# Reading an acidic protein surface: lecture notes on a three-helix minibinder

## The surface under the binder

The binder in these notes covers a patch of the target that is rich in acidic side chains. Among the acids sit one lysine, a few greasy residues and several glycines, where the backbone is exposed. The target is a Holliday junction resolvase, possibly one domain of it; enzymes of this family cut four-way DNA junctions. Every structure and every outcome below comes from computation, and nothing here has been measured in a laboratory.

Target sequence: MSNSISTRNKRNKRIGAQWETDLREGLRSEGFDVESLRLAGKEDEGDMVVREGDGKYLVIEAKNAKFEPGVFLGEAIVERENFAKHRGLDLEDVESIVVVKRRGKGWRKAFVLTTVEDYLGLDPQ

Starting binder sequence: MSPEEIIAEARRLISIAKELLKEGKDKEEVEKIIDLLEKIIAGITPSSARLVFWAQKSINKIIRR

A model of the two together, with the target as the first chain:
């Protein structure tokens, strides 16, 4: 019998997987060229990537969990770096965002998290 | 953004990028931006609005140098 911690972990994994599926399918239904990413751990590249054309990529971290935007953004930064590294891409050709599920809202109404720096295209400091 | 708005914005950015070429700043980078914008005008995709946004950020970065 699973204990309550193990049961919560399975539910959280299912909820996260369902959100990833919903977001990916939603994006694809609008014609975006989306592919699932499957690496885990230190070499994690995020949950999916949008191939935007002209060698540009948007890495997406999908979150349906307790709202911890600093942690989420930190993960997205590392995932962008890993994605670029694994494919020999310049970081300037890869962006990342976190897409956070909203309670009772469809995928189109999710929050997009990024930094002011990334949003405005300011140089890192 | 409608396709028409995307095309209008891309053309506006091309005009700005051509002025940067006259100044001689970052010629190769500016030429890549113009090429991207011309490709957007030639064929709109679901990602075109984000690519125009990317191009605008790249131009602004060059101007700020």
């Amino acid at each position: 019998m699973s204990n309550s911690i193990s049961t919560r972990n399975k539910r959280n994994k299912r909820i996260g997987a369902q959100w990833e599926t919903d977001l990916r399918e939603g994006l694809r239904s609008e014609g975006f060229d989306v592919e699932s990413l499957r690496l885990a751990g230190k070499e994690d590249e995020g949950d999916m990537v949008v191939r935007e054309g002209d060698g540009k990529y948007l890495v997406i971290e999908a979150k349906n969990a307790k709202f911890e935007p600093g942690v989420f953004l930190g993960e997205a930064i590392v995932e962008r770096e890993n994605f670029a590294k694994h494919r020999g891409l310049d970081l300037e050709d890869v962006e990342s965002i976190v897409v956070v599920k909203r309670r009772g809202k469809g995928w189109r109404k999710a929050f997009v998290l990024t930094t002011v720096e990334d949003y405005l295209g300011l140089d890192p400091q | 953004m409608s396709p028409e708005e995307i095309i209008a914005e891309a053309r506006r950015l091309i005009s700005i990028a051509k002025e940067l070429l006259k100044e001689g700043k970052d010629k190769e980078e500016v030429e890549k931006i113009i090429d991207l914008l011309e490709k957007i005008i030639a064929g709109i995709t679901p990602s075109s609005a984000r690519l125009v946004f990317w191009a605008q950020k790249s131009i602004n970065k060059i101007i700020r140098r």

The patch has four parts. The first is a loop with Gly31 and Phe32. The second is a strand region running from Val50 to Leu58, which includes Glu52, Asp54 and Lys56. The third is an acidic group, Glu92, Asp93 and Glu95. The fourth is the stretch from Asp118 to Leu122.

The binder has 65 residues and meets this patch with helix 2, helix 3 and the loop between them. In helix 2, Lys39 forms a salt bridge with target Asp54, while Glu29 and Asp35 lie near target acids of the same charge. In the loop, Pro46 packs against Gly31 and Phe32. In helix 3, Arg50 pairs with Glu52 and Glu95, Lys57 pairs with Glu95, and Lys61 pairs with Glu92. Each variant below is built on the current lead, which at first is this starting design.

## Helix 3 against Glu52, Glu95 and the Asp118 stretch

The first variant is p.Ser47Lys/p.Lys57Gln. It scores far below the starting design, which stays the current lead. Ser47 packs on target Glu52. Lys57 does more: it forms a salt bridge with Glu95, hydrogen-bonds to the backbone of Asp118 and packs on Leu120 and Gly121. With both replacements the model no longer settles on a reliable interface, so there are no new contacts to compare. Glutamine has no charge to offer Glu95, which may contribute, but the pair does not show which replacement matters more.

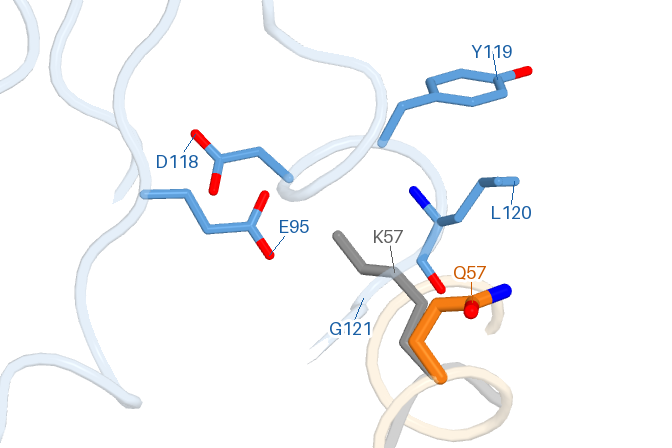
Close-up of p.Lys57Gln, laid onto the earlier design's pose, with the old side chain gray, the new one orange and target residues Glu95, Asp118, Tyr119, Leu120 and Gly121 blue. Each close-up shows one of several predicted models, with close polar atoms joined by dashes; the discussion ignores those that don't recur across predictions.

Next comes p.Trp54Arg, a single replacement in the middle of helix 3. It is expected to reduce affinity strongly, and the lead is unchanged. Trp54 packs on target Lys56 and hydrogen-bonds to the backbone of Glu92. Arg54 looks richer on paper, with salt bridges to Glu52 and Glu95, packing on Lys56 and Glu95, and a hydrogen bond to the backbone of Tyr57. Elsewhere, however, Pro46 loses its packing on Gly31 and Phe32. That lost loop contact may outweigh the new charge pairs.

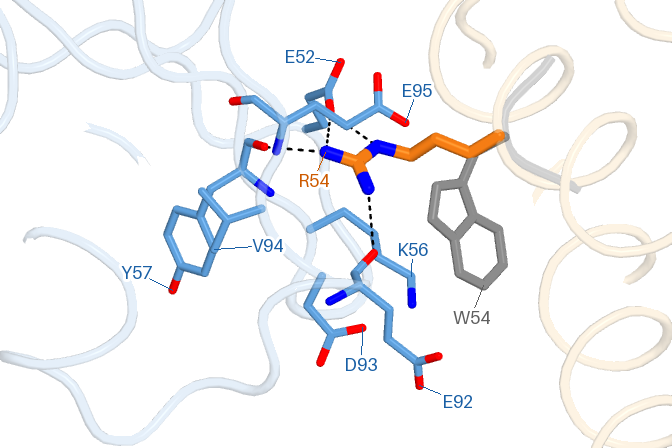
Close-up of p.Trp54Arg with target residues Glu52, Lys56, Tyr57, Glu92, Asp93, Val94 and Glu95.

The variant p.Lys39Arg/p.Arg50Phe touches both helices. Binding is predicted to be badly impaired, and the starting design remains in front. Lys39 pairs with target Asp54, and arginine would keep that positive charge. Arg50 packs on Glu52 and Leu58 and pairs with Glu52 and Glu95, whereas phenylalanine is uncharged. The loss of charge at 50 is a plausible cause, though the model finds no dependable pose and the two replacements are not separated.

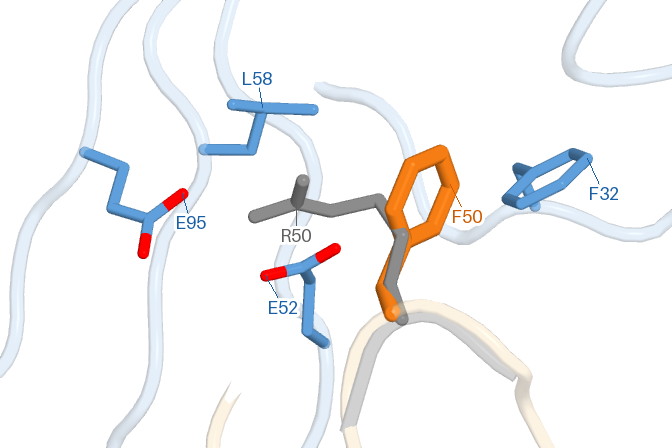
Close-up of p.Arg50Phe, laid onto the earlier design's pose, with target residues Phe32, Glu52, Leu58 and Glu95.

Position 50 changes again in p.Arg50Leu/p.Lys57His. This variant also scores far below the current lead and is set aside. Both original side chains form salt bridges with target Glu95, and Arg50 pairs with Glu52 as well. Leucine cannot form such pairs, and histidine is a weaker source of positive charge than lysine. Less positive charge facing the acids may therefore explain the drop, but no trustworthy interface emerges to confirm it.

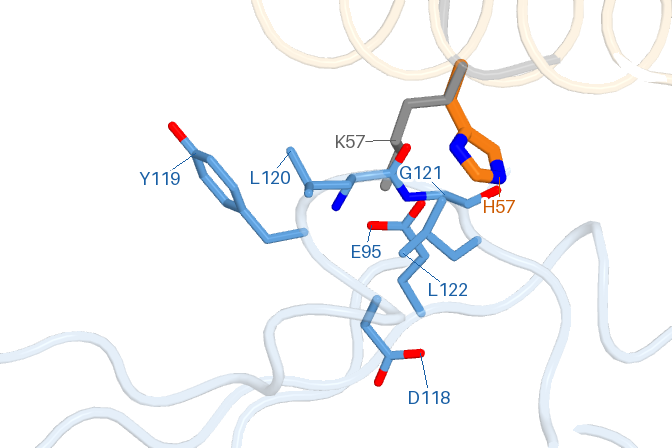
Close-up of p.Lys57His, laid onto the earlier design's pose, with target residues Glu95, Asp118, Tyr119, Leu120, Gly121 and Leu122.

In p.Lys57Ser/p.Arg64Met, both replacements lie in the second half of helix 3. The variant is expected to lose a great deal of affinity, so the lead stays where it is. Lys57 has the contacts already described, and Arg64 hydrogen-bonds to the backbone of target Gly121. Serine is short and uncharged, and methionine has no group suited to that hydrogen bond. Either loss could matter. The model again gives no clear pose, so the blame cannot be divided.

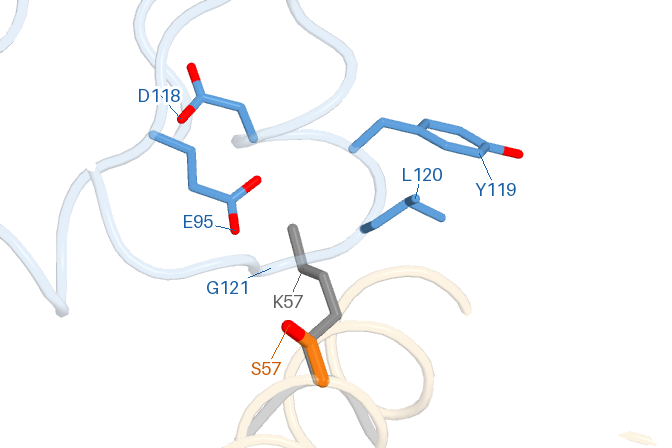
Close-up of p.Lys57Ser, laid onto the earlier design's pose, with target residues Glu95, Asp118, Tyr119, Leu120 and Gly121.

## Helix 2 and its partner position 54

The variant p.Glu29Lys/p.Lys39Tyr changes two helix 2 residues. It is predicted to improve binding and becomes the current lead. Glu29 sits near target Glu92 with the same charge; Lys29 forms a salt bridge with it instead. At 39, the salt bridge with Asp54 gives way to tyrosine packing on Gly53 and Asp54. The neighboring Lys32 gains salt bridges with Glu92 and Asp93, although it also comes near Lys56, and Arg50 no longer packs on Glu52. Turning a repulsion into an attraction at 29 is a likely help, but the gain belongs to the pair.

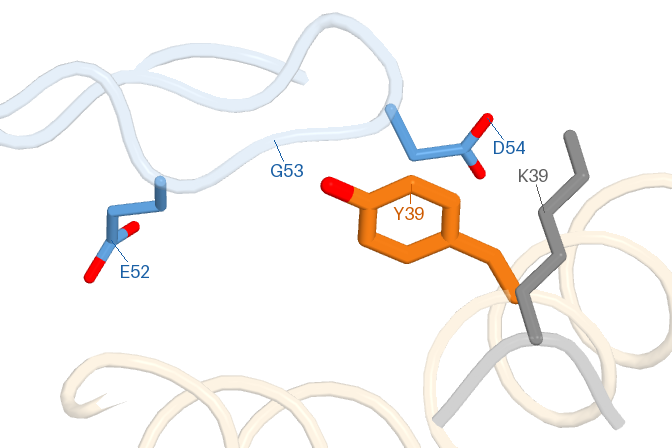
Close-up of p.Lys39Tyr with target residues Glu52, Gly53 and Asp54.

With Lys29 and Tyr39 in place, p.Trp54Arg is tried on the new background. Here it scores above the current lead and is carried forward. Arg54 forms salt bridges with target Glu52 and Glu95, packs on Lys56 and Glu95, and hydrogen-bonds to the backbone of Tyr57, Glu92 and Asp93. Lys32 gives up its salt bridge with Asp93 and its closeness to Lys56. A positive side chain among acids is a reasonable explanation. This time the packing of Pro46 is not among the losses, so the same replacement can have opposite outcomes on two backgrounds.

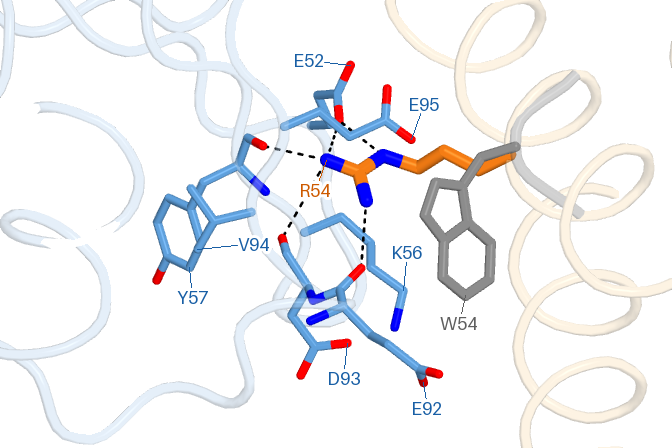
Close-up of p.Trp54Arg on the newer background with target residues Glu52, Lys56, Tyr57, Glu92, Asp93, Val94 and Glu95.

## The loop and the far end of helix 3

The variant p.Pro46Ala/p.Ser47Asn falls where the loop meets helix 3. Binding is predicted to suffer heavily, and the lead is kept. Pro46 packs on target Gly31 and Phe32, and Ser47 packs on Glu52. Alanine offers less surface to Phe32 than proline does, which may be part of the problem. With no reliable pose and two replacements, the role of asparagine stays open.

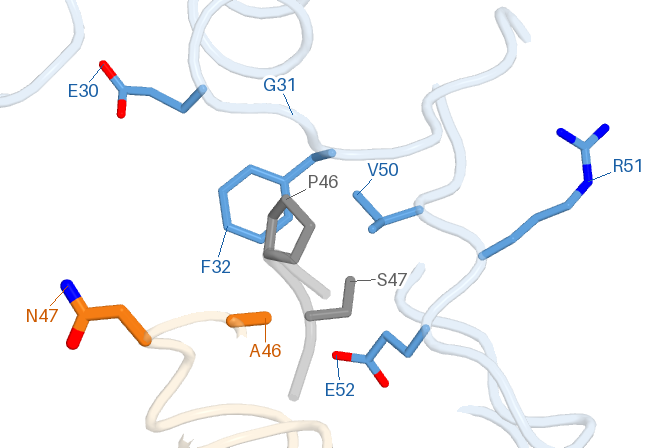
Close-up of p.Pro46Ala/p.Ser47Asn with target residues Glu30, Gly31, Phe32, Val50, Arg51 and Glu52.

Taken alone, p.Pro46Ala isolates the loop position. It scores far below the current lead and is dropped. Ala46 keeps no steady contact with the target, and Leu36 in helix 2 also stops packing on Lys56. The smaller side chain probably leaves Gly31 and Phe32 without a partner. Since nothing else changes, the predicted loss can be assigned to this replacement.

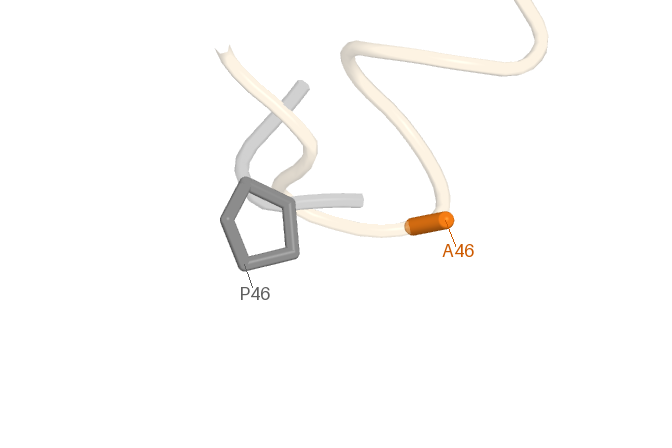
Close-up of p.Pro46Ala, with the old binder laid onto the new pose and no target residue close enough to be drawn.

The replacement p.Lys57His now stands by itself. It is expected to reduce affinity sharply, leaving the lead as it was. Lys57 has a salt bridge with target Glu95, a hydrogen bond to the backbone of Asp118, and packing on Leu120 and Gly121. His57 keeps only a marginal touch on Leu120 and Gly121, and Lys61 loses its packing on Gly121. The missing charge pair with Glu95 is the simplest explanation, and here no second replacement clouds the result.

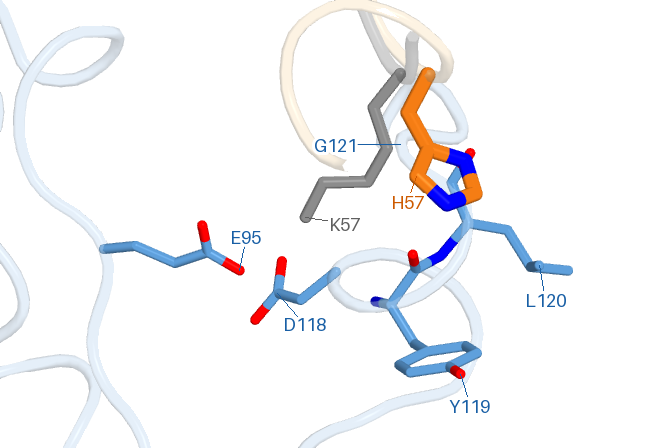
Close-up of p.Lys57His with target residues Glu95, Asp118, Tyr119, Leu120 and Gly121.

## The Glu92 and Tyr119 contacts

One replacement in each helix makes up p.Lys29Tyr/p.Phe53His. The variant scores above the current lead and takes its place. Lys29 has a salt bridge with target Glu92; Tyr29 hydrogen-bonds to the same residue and packs on it. Phe53 packs on Tyr119, while His53 hydrogen-bonds to the backbone of that residue. Ser58 also gains a hydrogen bond to Glu92. Both new side chains combine an aromatic ring with a polar group, which may suit these spots, though the two contributions are not separated.

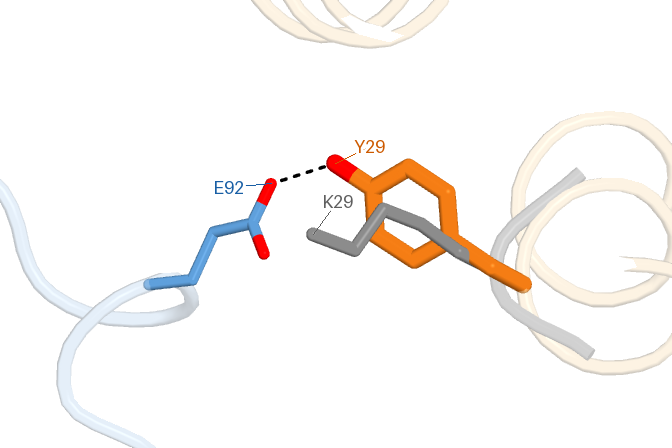
Close-up of p.Lys29Tyr with target residue Glu92.

The variant p.Ile33Thr/p.Arg54Phe returns to position 54. Its predicted binding is plainly worse, so the lead does not change. Residue 33 has no steady target contact before or after. Arg54 loses its salt bridges with Glu52 and Glu95 and its hydrogen bonds to the target backbone; Phe54 packs on Lys56 and Glu92 instead. The hydrogen bonds from Tyr29 and Ser58 to Glu92 vanish too. An uncharged ring is a poor substitute for arginine beside these acids, which probably counts, although the threonine is not ruled out.

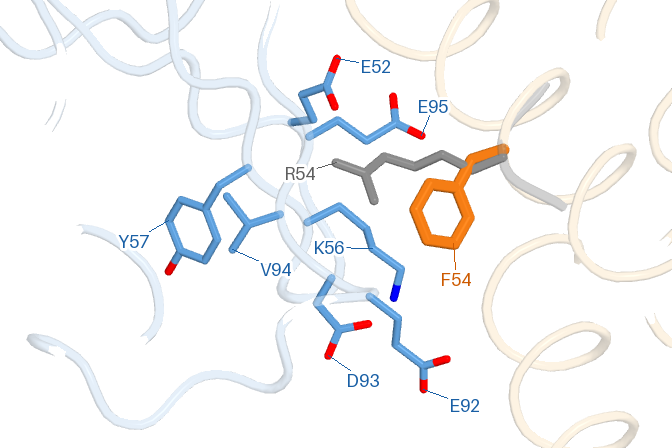
Close-up of p.Arg54Phe with target residues Glu52, Lys56, Tyr57, Glu92, Asp93, Val94 and Glu95.

## The ends of the contact: positions 39 and 64

The next variant, p.Tyr39Ala/p.Arg64Asn, alters both helices. It is predicted to impair binding severely and is not kept. Tyr39 packs on target Gly53 and Asp54, and Arg64 hydrogen-bonds to the backbone of Gly121. Neither Ala39 nor Asn64 holds a steady contact, and Ser58 loses its hydrogen bond to Glu92. Both new side chains are smaller, so lost reach is a fair guess, shared between the two positions.

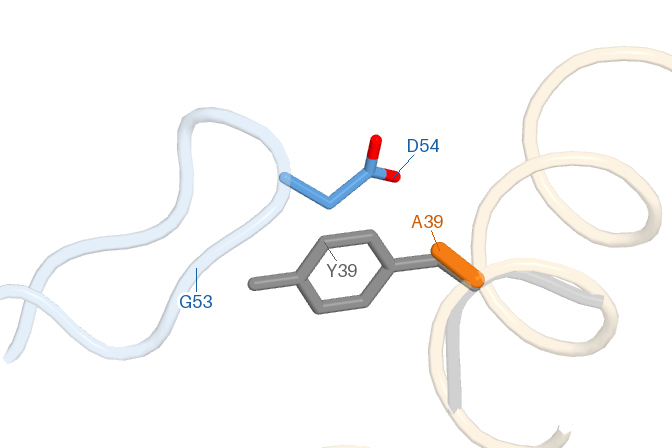
Close-up of p.Tyr39Ala with target residues Gly53 and Asp54.

## The center of helix 3: positions 47, 51 and 54

At position 51, p.Leu51His is a single replacement. It scores far below the current lead, which survives. His51 still packs on target Glu52 and Lys56, as Leu51 does, and adds a hydrogen bond to the backbone of Glu52. Meanwhile Arg54 loses its hydrogen bond to the backbone of Glu92, and Ser58 loses its own to Glu92. A polar ring in place of a greasy side chain may disturb the packing, but the listed contacts explain so large a drop only in part.

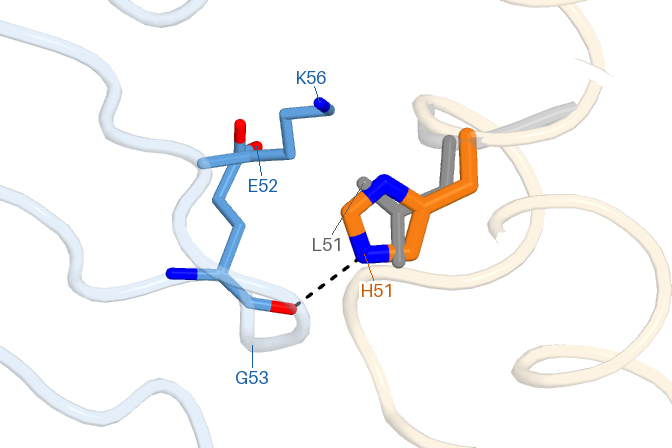
Close-up of p.Leu51His with target residues Glu52, Gly53 and Lys56.

Position 54 is tested alone in p.Arg54Asn. A large loss of affinity is expected, and the lead holds. In place of the many contacts made by Arg54, Asn54 has a single hydrogen bond to target Glu95. The hydrogen bonds of Tyr29 and Ser58 to Glu92, and of His53 to the backbone of Tyr119, disappear as well. Asparagine is shorter and uncharged, which likely accounts for much of this.

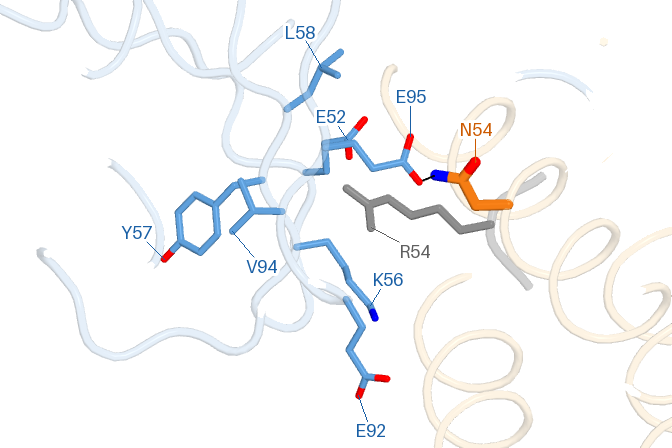
Close-up of p.Arg54Asn with target residues Glu52, Lys56, Tyr57, Leu58, Glu92, Val94 and Glu95.

A small step follows at the start of helix 3: p.Ser47Thr. It scores plainly below the current lead and is left out. Ser47 packs on target Glu52. Thr47 packs on both Phe32 and Glu52 and hydrogen-bonds to the backbone of Glu52. By contacts alone it should look better, so they do not explain the result.

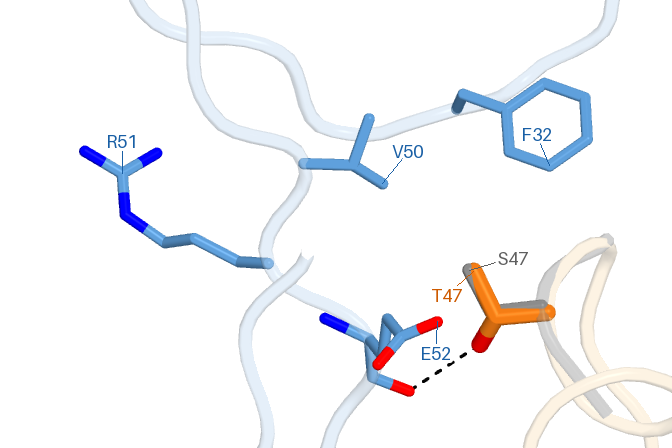
Close-up of p.Ser47Thr with target residues Phe32, Val50, Arg51 and Glu52.

In p.Leu51Arg/p.Lys61Ala, one replacement is central and the other lies farther along helix 3. Predicted binding drops steeply and the lead stays. Leu51 packs on target Glu52 and Lys56, and Lys61 packs on Gly121. Arg51 would bring a positive charge close to Lys56, a possible source of repulsion. The model yields no dependable pose, however, and the effect of Ala61 cannot be separated.

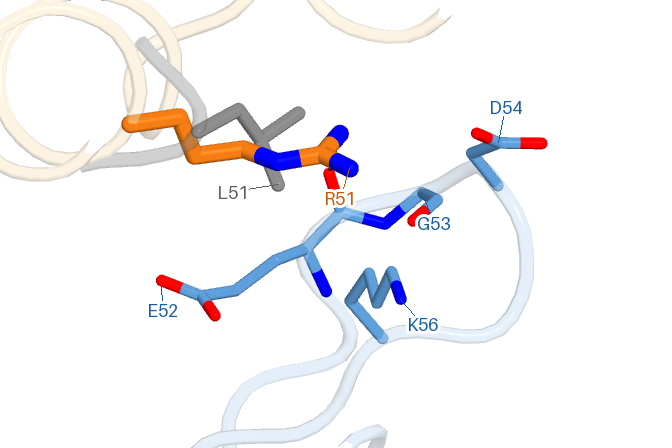
Close-up of p.Leu51Arg with target residues Glu52, Gly53, Asp54 and Lys56.

The variant p.Asp35Ser/p.Arg54Asp reverses the charge at 54. It is expected to weaken binding greatly, and it is not carried forward. Residue 35 only grazes target Asp54, as aspartate or as serine. Asp54 of the binder forms a salt bridge with Lys56, and Lys32 gains one with Asp90. In exchange, Arg50 and Lys57 both lose their salt bridges with Glu95, and Tyr29 loses its hydrogen bond to Glu92. A negative side chain facing Glu52 and Glu95 probably drives this, with serine at 35 a less likely contributor.

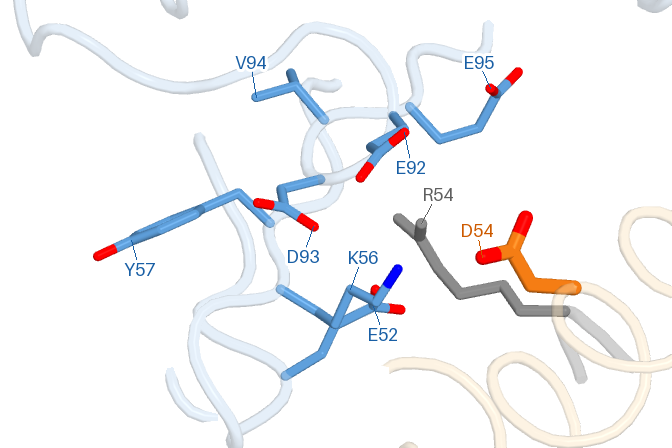
Close-up of p.Arg54Asp with target residues Glu52, Lys56, Tyr57, Glu92, Asp93, Val94 and Glu95.

## The best design as a whole

The overall best is the lead that carries Tyr29, Tyr39, His53 and Arg54. It scores far above the starting design, and its modelled interface is a confident one.

Best binder sequence: MSPEEIIAEARRLISIAKELLKEGKDKEYVEKIIDLLEYIIAGITPSSARLVHRAQKSINKIIRR

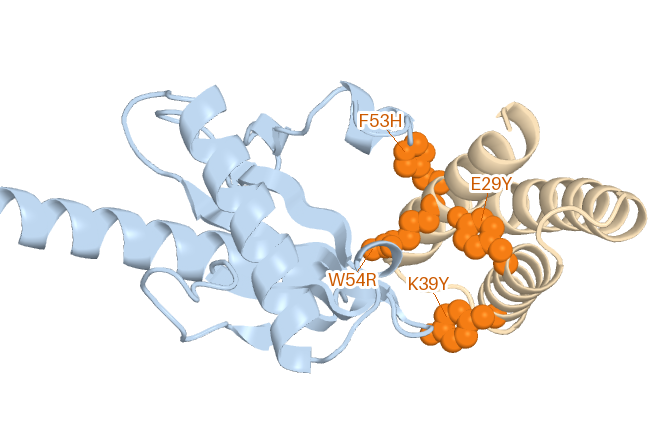
The whole final complex, with the target pale blue, the binder pale orange and the side chains that differ from the start shown as orange spheres.

## What this surface asks of a binder

The predictions favor positive side chains where helix 3 faces the target's acids. Lys57 is the clearest case: histidine scores far lower there even alone, and glutamine and serine do so in pairs. Arg50 appears to matter for the same reason, though it is only ever replaced alongside another residue. Position 54 favors arginine once Lys29 and Tyr39 are present. Asparagine alone is much worse there, and phenylalanine and aspartate do poorly in pairs. On the starting background, however, arginine at 54 is itself predicted to be a large step back, so a rejected replacement can deserve another try after its surroundings change.

Other positions call for shape or greasiness. Pro46 is favored against Gly31 and Phe32, and alanine loses that contact. Leu51 is favored beside Glu52 and Lys56, where histidine alone is much worse. Ser47 is best left small, since even threonine scores lower, for reasons the contacts do not show.

In helix 2, tyrosine is favored at 29, near Glu92, and at 39, over Gly53 and Asp54. At the far end, Arg64 is best kept for the backbone of Gly121. The evidence at 29, 39, 53 and 64 comes only from paired replacements, so it is softer.

What the predictions advise against is negative charge facing Glu52, Glu92 and Glu95, and short or uncharged substitutes for the arginine and lysines that reach them. They also caution against judging a replacement by its own new contacts alone: several variants gain a bond at the changed position while contacts elsewhere fall away.